# Mutants of a nanobody designed against a bacterial cupin protein

The starting design is a nanobody modelled against the strands and neighbouring loops of a bacterial Cupin 2 conserved barrel domain-containing protein.

Target: MVDEAADPKGNPIGTELVYEDDSVRVWRIELAPGETAGWHTHYLDYTTVVVEGDLVERPNADGTVDRIEVTPGAIMRWNQGTLRHALRNIGSKTFRNVIVEVKGRRTGAREAPAGA

Starting nanobody: QVQLQESGGGLVQAGGSLRLSCAKSGRTSRIRYMGWFRQAPGKEREFVAAIGWDRDLTNYADSVKGRFTILRDKGMNTAYLQMNSLEPEDTAVYYCAALPRLMIISSNEDFWGQGTQVTVSS

In silico complex, binder last:
């Protein structure tokens, strides 16, 4: 698992790039039953919203594997640094989500308007 | 079947520029993205840049951001990679890709060019 070729920085983290501006970048993943999205790395904080699906499996870089029952409307936020994993649709429904990456850190970002 | 015709590689001095072209033809209706990957001797093939065919949205590897620009001309069925401020580390075979979806997906039918050499001398 972790001894596979390293993913270059900046690789796409979704099957479709949907939107981008100075603050956010939005992706979609869509996987038919049985499809696997290969290893990819998240360098930015992000939020996911499940649109459709039932069961996915997420191998992680540390050798662990998450088996996740997904529900439309479920939301997950990741803000703990770099994350590398693959994703497998092991369910019977098409898996669809939306991924919103947040550009830049928000630490101290709001203090300037308050002090001004 | 999708056919890709690449051109524009060559030898250039560090700091110089090159523009790669990749024309797609054949059954291109499923192609949603065009992009470039590169492979240096002894290294894994790595992502460089991609552009949405229907939407003009781009994604770049960090190592080329700010120096490379990917463009497409829908009328010519062609994607371009403008490479500025080239460094010796950019030396590689560059492969054009025509993709139905971004990411490496187990069932994707991705199409690849034969590659064009870019050599950046110091």
């Amino acid at each position: 698992m972790v001894d596979e070729a390293a993913d270059p920085k900046g690789n796409p983290i979704g099957t479709e790039l949907v939107y981008e501006d100075d603050s956010v970048r939005v992706w979609r993943i869509e996987l038919a039953p049985g499809e696997t999205a290969g290893w990819h790395t998240h360098y930015l904080d992000y939020t996911t919203v499940v649109v459709e699906g039932d069961l996915v499996e997420r191998p992680n870089a540390d050798g662990t594997v998450d088996r996740i029952e997904v529900t439309p409307g479920a939301i997950m936020r990741w803000n703990q640094g770099t994350l590398r994993h693959a994703l497998r649709n092991i369910g019977s429904k098409t898996f669809r989500n939306v991924i919103v990456e947040v550009k830049g850190r928000r630490t101290g970002a709001r203090e300037a308007p308050a002090g001004a | 079947q999708v056919q890709l015709q690449e051109s524009g590689g060559g030898l250039v001095q560090a700091g110089g520029s090159l523009r790669l072209s990749c024309a797609k033809s054949g059954r291109t209706s499923r192609i949603r993205y065009m992009g470039w990957f590169r492979q240096a001797p002894g290294k894994e093939r790595e992502f460089v840049a991609a552009i949405g065919w229907d939407r003009d949205l781009t994604n770049y590897a960090d190592s080329v951001k700010g120096r490379f620009t990917i463009l497409r001309d829908k009328g010519m069925n062609t994607a371009y990679l403008q490479m500025n401020s080239l460094e010796p580390e950019d030396t590689a075979v560059y492969y054009c890709a025509a993709l139905p979806r971004l990411m490496i997906i187990s069932s994707n039918e991705d199409f690849w060019g034969q590659g064009t050499q870019v050599t950046v001398s110091s």

Numbering is sequential along each chain and follows no antibody scheme. The nanobody's CDR3 lies across target residues Pro12 to Thr15 and Glu30 to His40, with its Arg101 forming a salt bridge to target Glu35. CDR2 covers target Glu16 to Tyr19, Tyr33 of CDR1 rests on target Glu16, and the framework meets the target loop around Pro8. All structures and binding outcomes are computational predictions, not measurements. Each mutant is built on and compared with the baseline, the best nanobody so far.

## 1. Gly52Asn and Ile105Val

Gly52Asn with Ile105Val improves predicted binding, and this mutant becomes the baseline. In CDR2, Asn52 brushes target Leu17, where glycine had no stable contact. In CDR3, Ile105 lay against target Thr15, Leu31, Glu35 and Ala37, whereas the shorter valine only grazes target Thr36 and Ala37. These sparser contacts do not explain the gain.

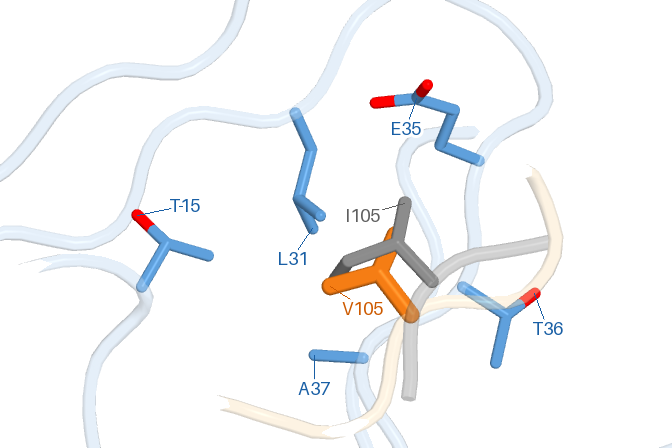
Ile105Val near target Thr15, Leu31 and Ala37, with the old side chain gray, the new one orange and target residues blue. Here and below, any dashes link polar atoms that lie close in one sampled model; the text follows the consensus of the predictions, so the two can differ.

## 2. Arg101Lys and Ile104Val

Arg101Lys with Ile104Val comes out behind in the prediction. Lysine keeps arginine's contact with target Thr15, hydrogen bond to the target Glu30 backbone and salt bridge to target Glu35. Val104 trades a light touch on target Thr36 for packing against Glu35. Elsewhere, binder Tyr33 loses a hydrogen bond to the target Leu17 backbone, which may contribute.

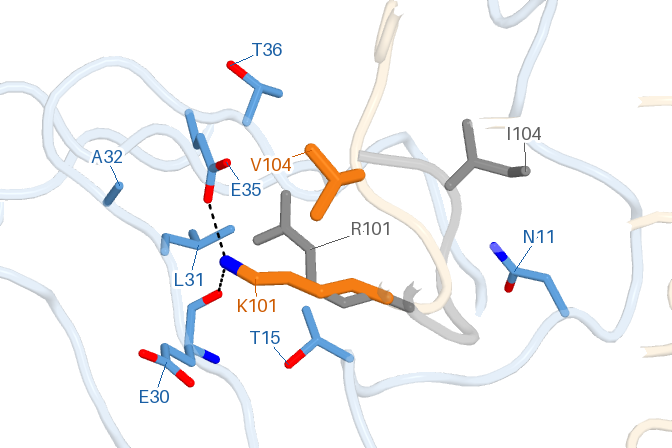
Arg101Lys and Ile104Val near target Thr15, Glu30, Glu35 and Thr36.

## 3. Thr58Ile and Met103Val

Thr58Ile with Met103Val is predicted to be severely damaging, and no reliable pose emerges. Met103 in CDR3 reached target Ile13 to Thr15, Ala37 and His40, a span that short, branched valine may not cover. Thr58 in CDR2 only skimmed target Leu17 and Glu20, but its replacement could also matter.

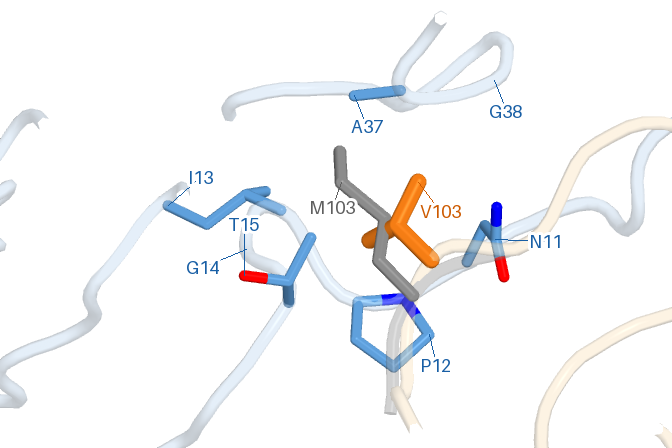
Met103Val among target Asn11 to Thr15, Ala37 and Gly38.

## 4. Ser106Tyr and Ser107Lys

Ser106Tyr and Ser107Lys leave predicted binding essentially unchanged and are not kept. Neither CDR3 serine holds a stable contact in the baseline. Tyr106 lies against target Val2, Asp7, Thr36 and Gly38 and hydrogen-bonds to Asp7 and, backbone to backbone, Thr36. Lys107 stays free. Binder Asn59 loses its hydrogen bond to target Arg25, possibly offsetting the additions.

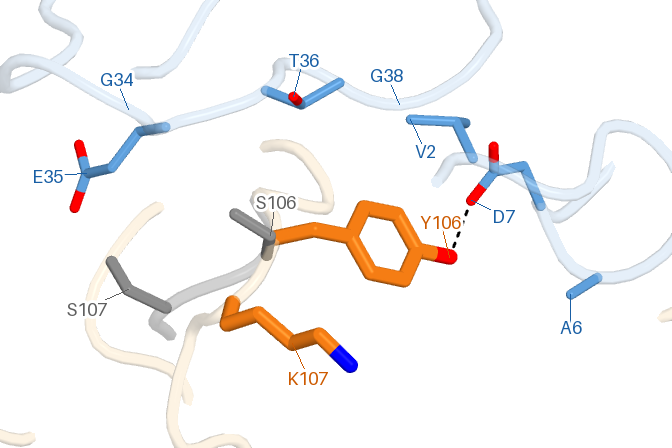
Ser106Tyr and Ser107Lys near target Val2, Asp7, Thr36 and Gly38.

## 5. Met103Pro and Val105Ile

Predicted binding is reduced by Met103Pro with Val105Ile. Proline gives up methionine's broad packing for contact with target Pro12 and a backbone hydrogen bond to target Asn11, while Ile105 reaches target Thr15 and Leu31. Binder Lys65 gains a salt bridge to target Glu20, but binder Tyr33 loses its bond to target Leu17. Proline's rigid ring may reshape CDR3 unfavourably.

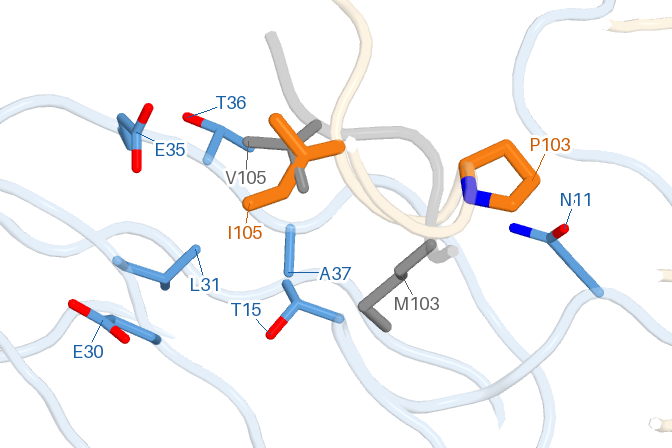
Met103Pro and Val105Ile near target Asn11, Thr15, Leu31 and Ala37.

## 6. Leu57Tyr and Ser107His

The Leu57Tyr and Ser107His mutant scores far below the baseline and cannot be placed with confidence. Leu57 in CDR2 sat on the hydrophobic target stretch Leu17, Val18 and Tyr19, where a larger ring with a hydroxyl may fit poorly. Ser107 had no lasting contact, making position 57 the likelier cause.

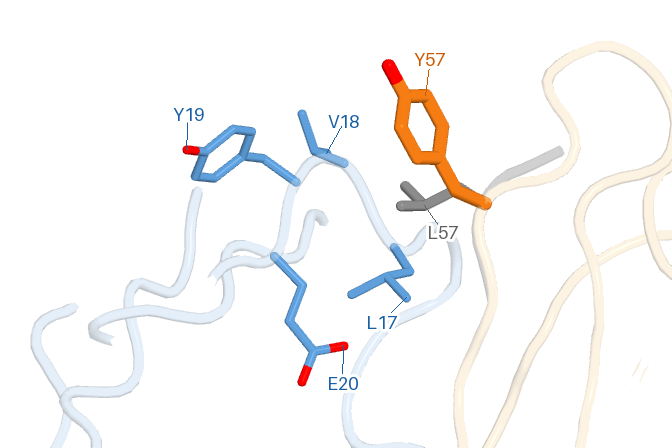
Leu57Tyr, laid onto the baseline pose, beside target Leu17 to Glu20.

## 7. Thr58Ile and Leu102Arg

Thr58Ile with Leu102Arg sharply reduces predicted binding, leaving the pose uncertain. Leu102 in CDR3 nestled against target Pro12 and Thr15 and paired its backbone with that of Thr15. A long, charged arginine probably suits this site badly, although Thr58Ile, shared with mutant 3, could be responsible too.

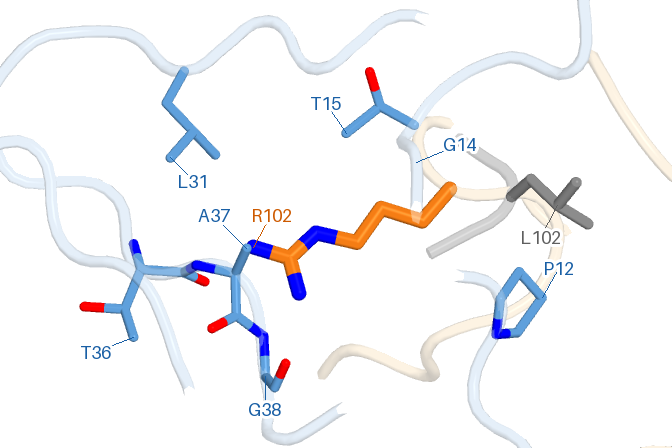
Leu102Arg, laid onto the baseline pose, near target Pro12, Gly14 and Thr15.

## 8. Ile104Val and Ser106Gly

Ile104Val with Ser106Gly comes out ahead in the prediction, and both are carried forward. Val104 again settles against target Glu35. Gly106, like serine, makes no stable contact but may let CDR3 bend more easily. The gain comes despite binder Asn59 losing its bond to target Arg25, and it hints that Arg101Lys was the liability in mutant 2.

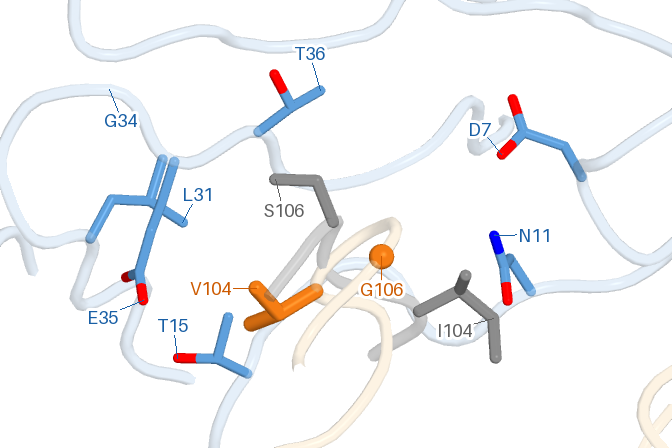
Ile104Val and Ser106Gly near target Thr15, Glu35 and Thr36.

## 9. Arg55Asn and Met103Asn

Arg55Asn with Met103Asn is predicted to be advantageous and sets a new baseline. In CDR2, Arg55 only grazed target Val18, whereas Asn55 hydrogen-bonds to the target backbone at Leu17 and Val18. Asn103 gives up methionine's wide packing, keeps the backbone pairing with target Gly38, and adds bonds to the target backbone at Pro12 and Gly38.

Short amides can donate and accept hydrogen bonds, which plausibly suits these exposed peptide groups, though neither mutation can be credited alone. Binder Asn59 also regains target Arg25, while some framework contacts with target Pro8 and Lys9 disappear.

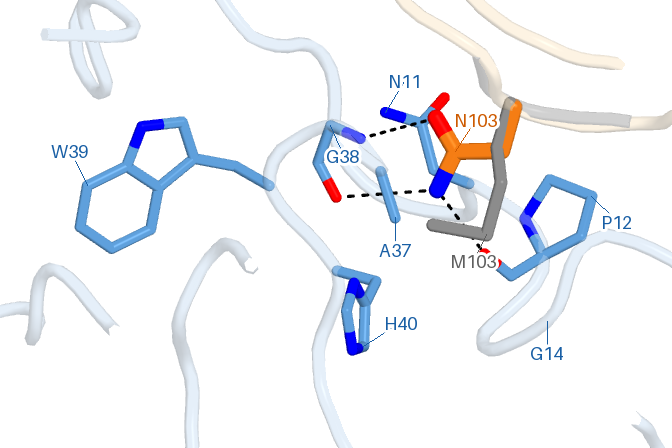
Met103Asn among target Pro12, Gly14, Gly38 and His40.

## 10. Arg32Lys and Arg101Lys

With Arg32Lys and Arg101Lys, the design scores below the baseline. Position 32 in CDR1 has no steady contact either way, and Lys101 keeps arginine's partners. However, binder Asn52 and Asn55 lose their bonds to target Leu17 and Val18, respectively. The shorter lysine may shift how the nanobody sits.

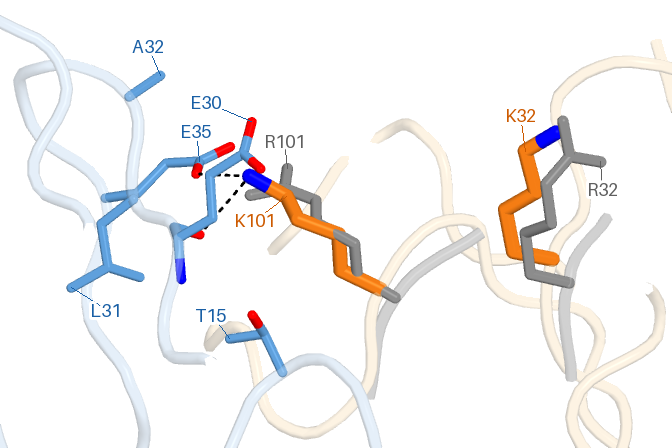
Arg101Lys and Arg32Lys, shown with target Thr15, Glu30 and Glu35.

## 11. Asn59Val and Val105Tyr

Asn59Val with Val105Tyr falls far behind in the prediction and adopts a different pose. Asn59 in CDR2 bonded to target Arg25 and rested on target Trp27; valine, lacking a polar group, meets target Leu17 instead. Tyr105 loses valine's packing and backbone bond with target Thr36 and only skims target Arg28. Either lost polarity or added bulk could drive the move.

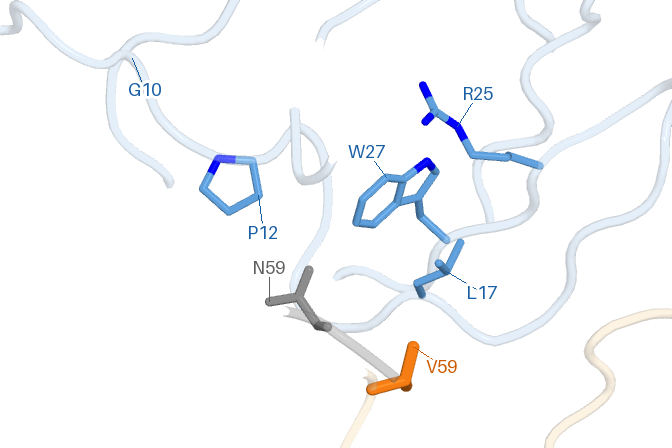
Asn59Val with target Leu17, Arg25 and Trp27.

## 12. Tyr33Phe and Leu102Asp

Tyr33Phe with Leu102Asp greatly reduces predicted binding, with no dependable pose. Phenylalanine lacks the hydroxyl through which Tyr33 bonded to the target Leu17 backbone. Aspartate puts a charge where leucine packed against target Pro12 and Thr15. Both changes are plausibly costly.

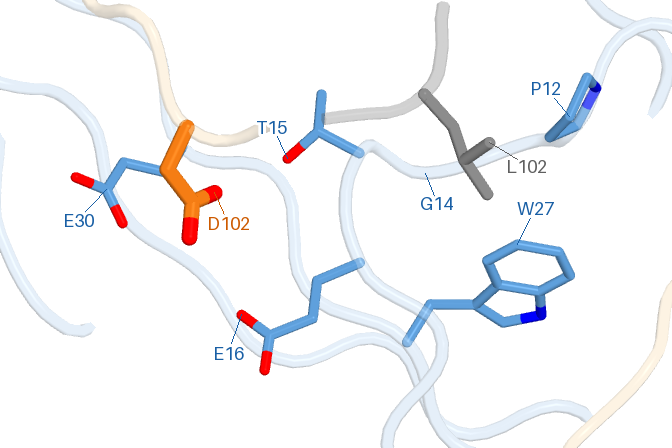
Leu102Asp, laid onto the baseline pose, near target Pro12, Thr15 and Glu30.

## 13. Asn52Ser and Leu102Gln

The Asn52Ser and Leu102Gln pair scores far below the baseline, and its placement is unresolved. Serine may be too short to keep Asn52's bond to the target Leu17 backbone. Glutamine is uncharged but polar, and probably replaces leucine's nonpolar contact with target Pro12 poorly.

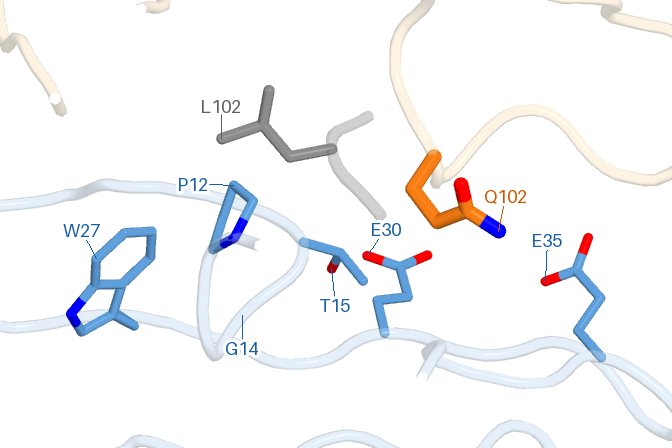
Leu102Gln, laid onto the baseline pose, near target Pro12, Thr15 and Trp27.

## 14. Arg101Tyr and Val105Ile

Arg101Tyr with Val105Ile is predicted to be highly damaging and yields no trustworthy pose. Tyrosine cannot reproduce arginine's salt bridge to target Glu35, a likely cause. Isoleucine also adds bulk where Val105 fitted against target Thr36.

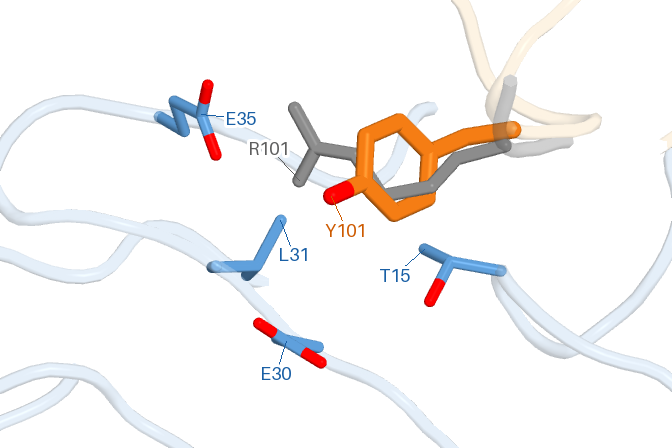
Arg101Tyr, laid onto the baseline pose, near target Thr15, Glu30 and Glu35.

## 15. Tyr33Thr and Leu102Ile

Tyr33Thr with Leu102Ile comes out far behind in the prediction, without a convincing pose. Threonine lacks the ring that lay on target Glu16 and probably cannot reach target Leu17. Isoleucine remains hydrophobic, but branching near the backbone may disturb the pairing with target Thr15. The two effects cannot be separated.

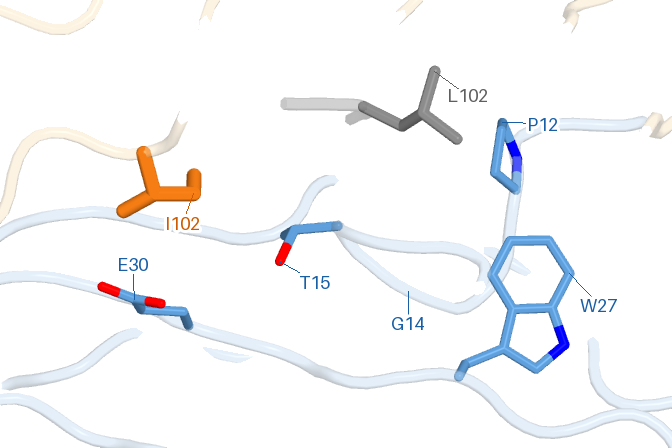
Leu102Ile, laid onto the baseline pose, near target Pro12, Gly14 and Thr15.

## 16. Arg101Lys and Val105Ile

Arg101Lys with Val105Ile reduces predicted binding. Local contacts survive, and Ile105 adds packing against target Gly38. Across the interface, however, binder Tyr33 and Asn52 lose their bonds to target Leu17, and binder Asn55 loses its bond to target Val18. Every Lys101 mutant so far sheds bonding to this strand, suggesting an indirect cost.

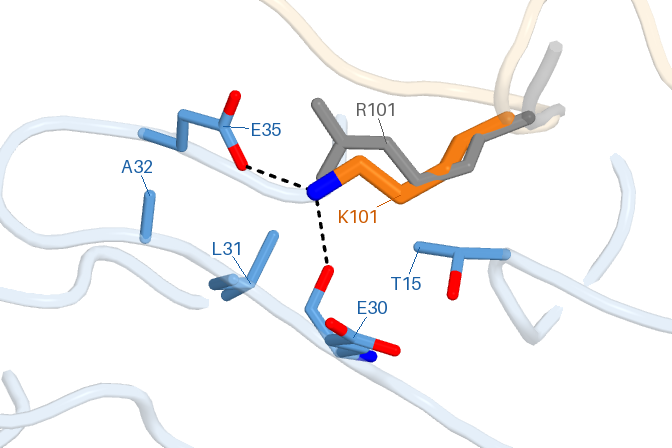
Arg101Lys near target Thr15, Glu30 and Glu35.

## 17. Asn52Ile and Leu102Gly

Asn52Ile with Leu102Gly scores far below the baseline, and no pose is well supported. Isoleucine's side chain cannot hydrogen-bond to the target Leu17 backbone, and glycine removes the side chain that covered target Pro12 and Thr15. The mutant probably loosens both CDR2 and CDR3.

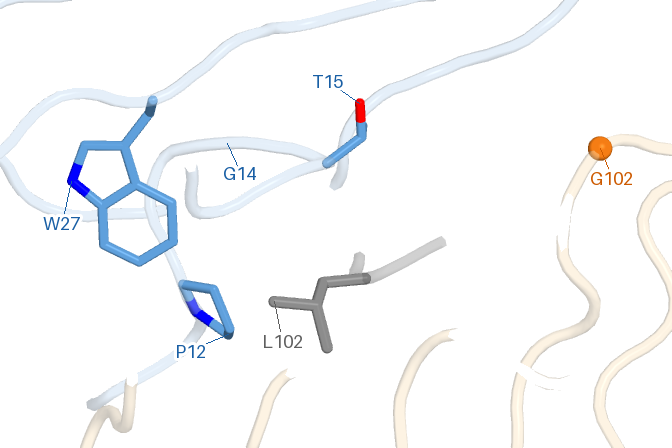
Leu102Gly, laid onto the baseline pose, near target Pro12, Thr15 and Trp27.

## The final design and the target's preferences

Mutant 9 is the best design, with a confidently modelled interface and predicted binding far above that of the start. It carries Gly52Asn, Arg55Asn, Met103Asn, Ile104Val, Ile105Val and Ser106Gly.

Final nanobody: QVQLQESGGGLVQAGGSLRLSCAKSGRTSRIRYMGWFRQAPGKEREFVAAINWDNDLTNYADSVKGRFTILRDKGMNTAYLQMNSLEPEDTAVYYCAALPRLNVVGSNEDFWGQGTQVTVSS

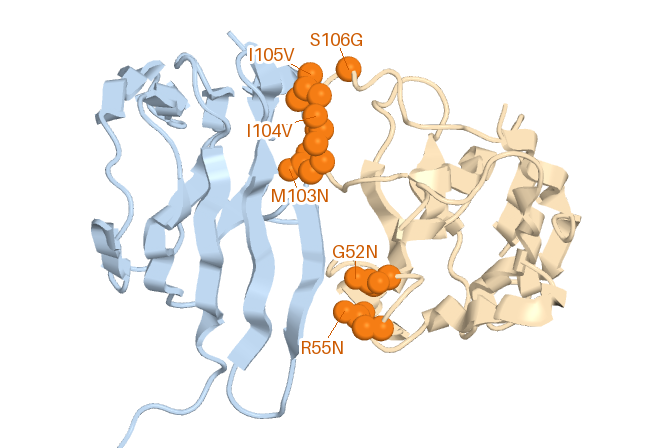
The final complex, with the target pale blue, the binder pale orange and side chains that differ from the start as orange spheres.

The predictions favour a binder that hydrogen-bonds to the target's exposed backbone, although paired mutations make each positional preference an inference. Binder Tyr33, Asn52 and Asn55 supply polar groups for the target strand at Leu17 and Val18, with binder Leu57 packing alongside and binder Asn59 bonding to target Arg25.

In CDR3, they favour arginine at 101 for target Glu30 and Glu35, leucine at 102 against target Pro12 and Thr15, and asparagine at 103 bridging target Pro12 and Gly38. Compact valines at 104 and 105 suit target Glu35 and Thr36, while positions 106 and 107 appear more permissive.

The changes to avoid are those found only in mutants predicted to bind less well, notably replacement of Leu102, Tyr33 or Arg101 (even by lysine), tyrosine at 57, isoleucine at 58, valine at 59, valine or proline at 103, and enlargement of Val105. Extra contacts alone do not ensure better predicted binding.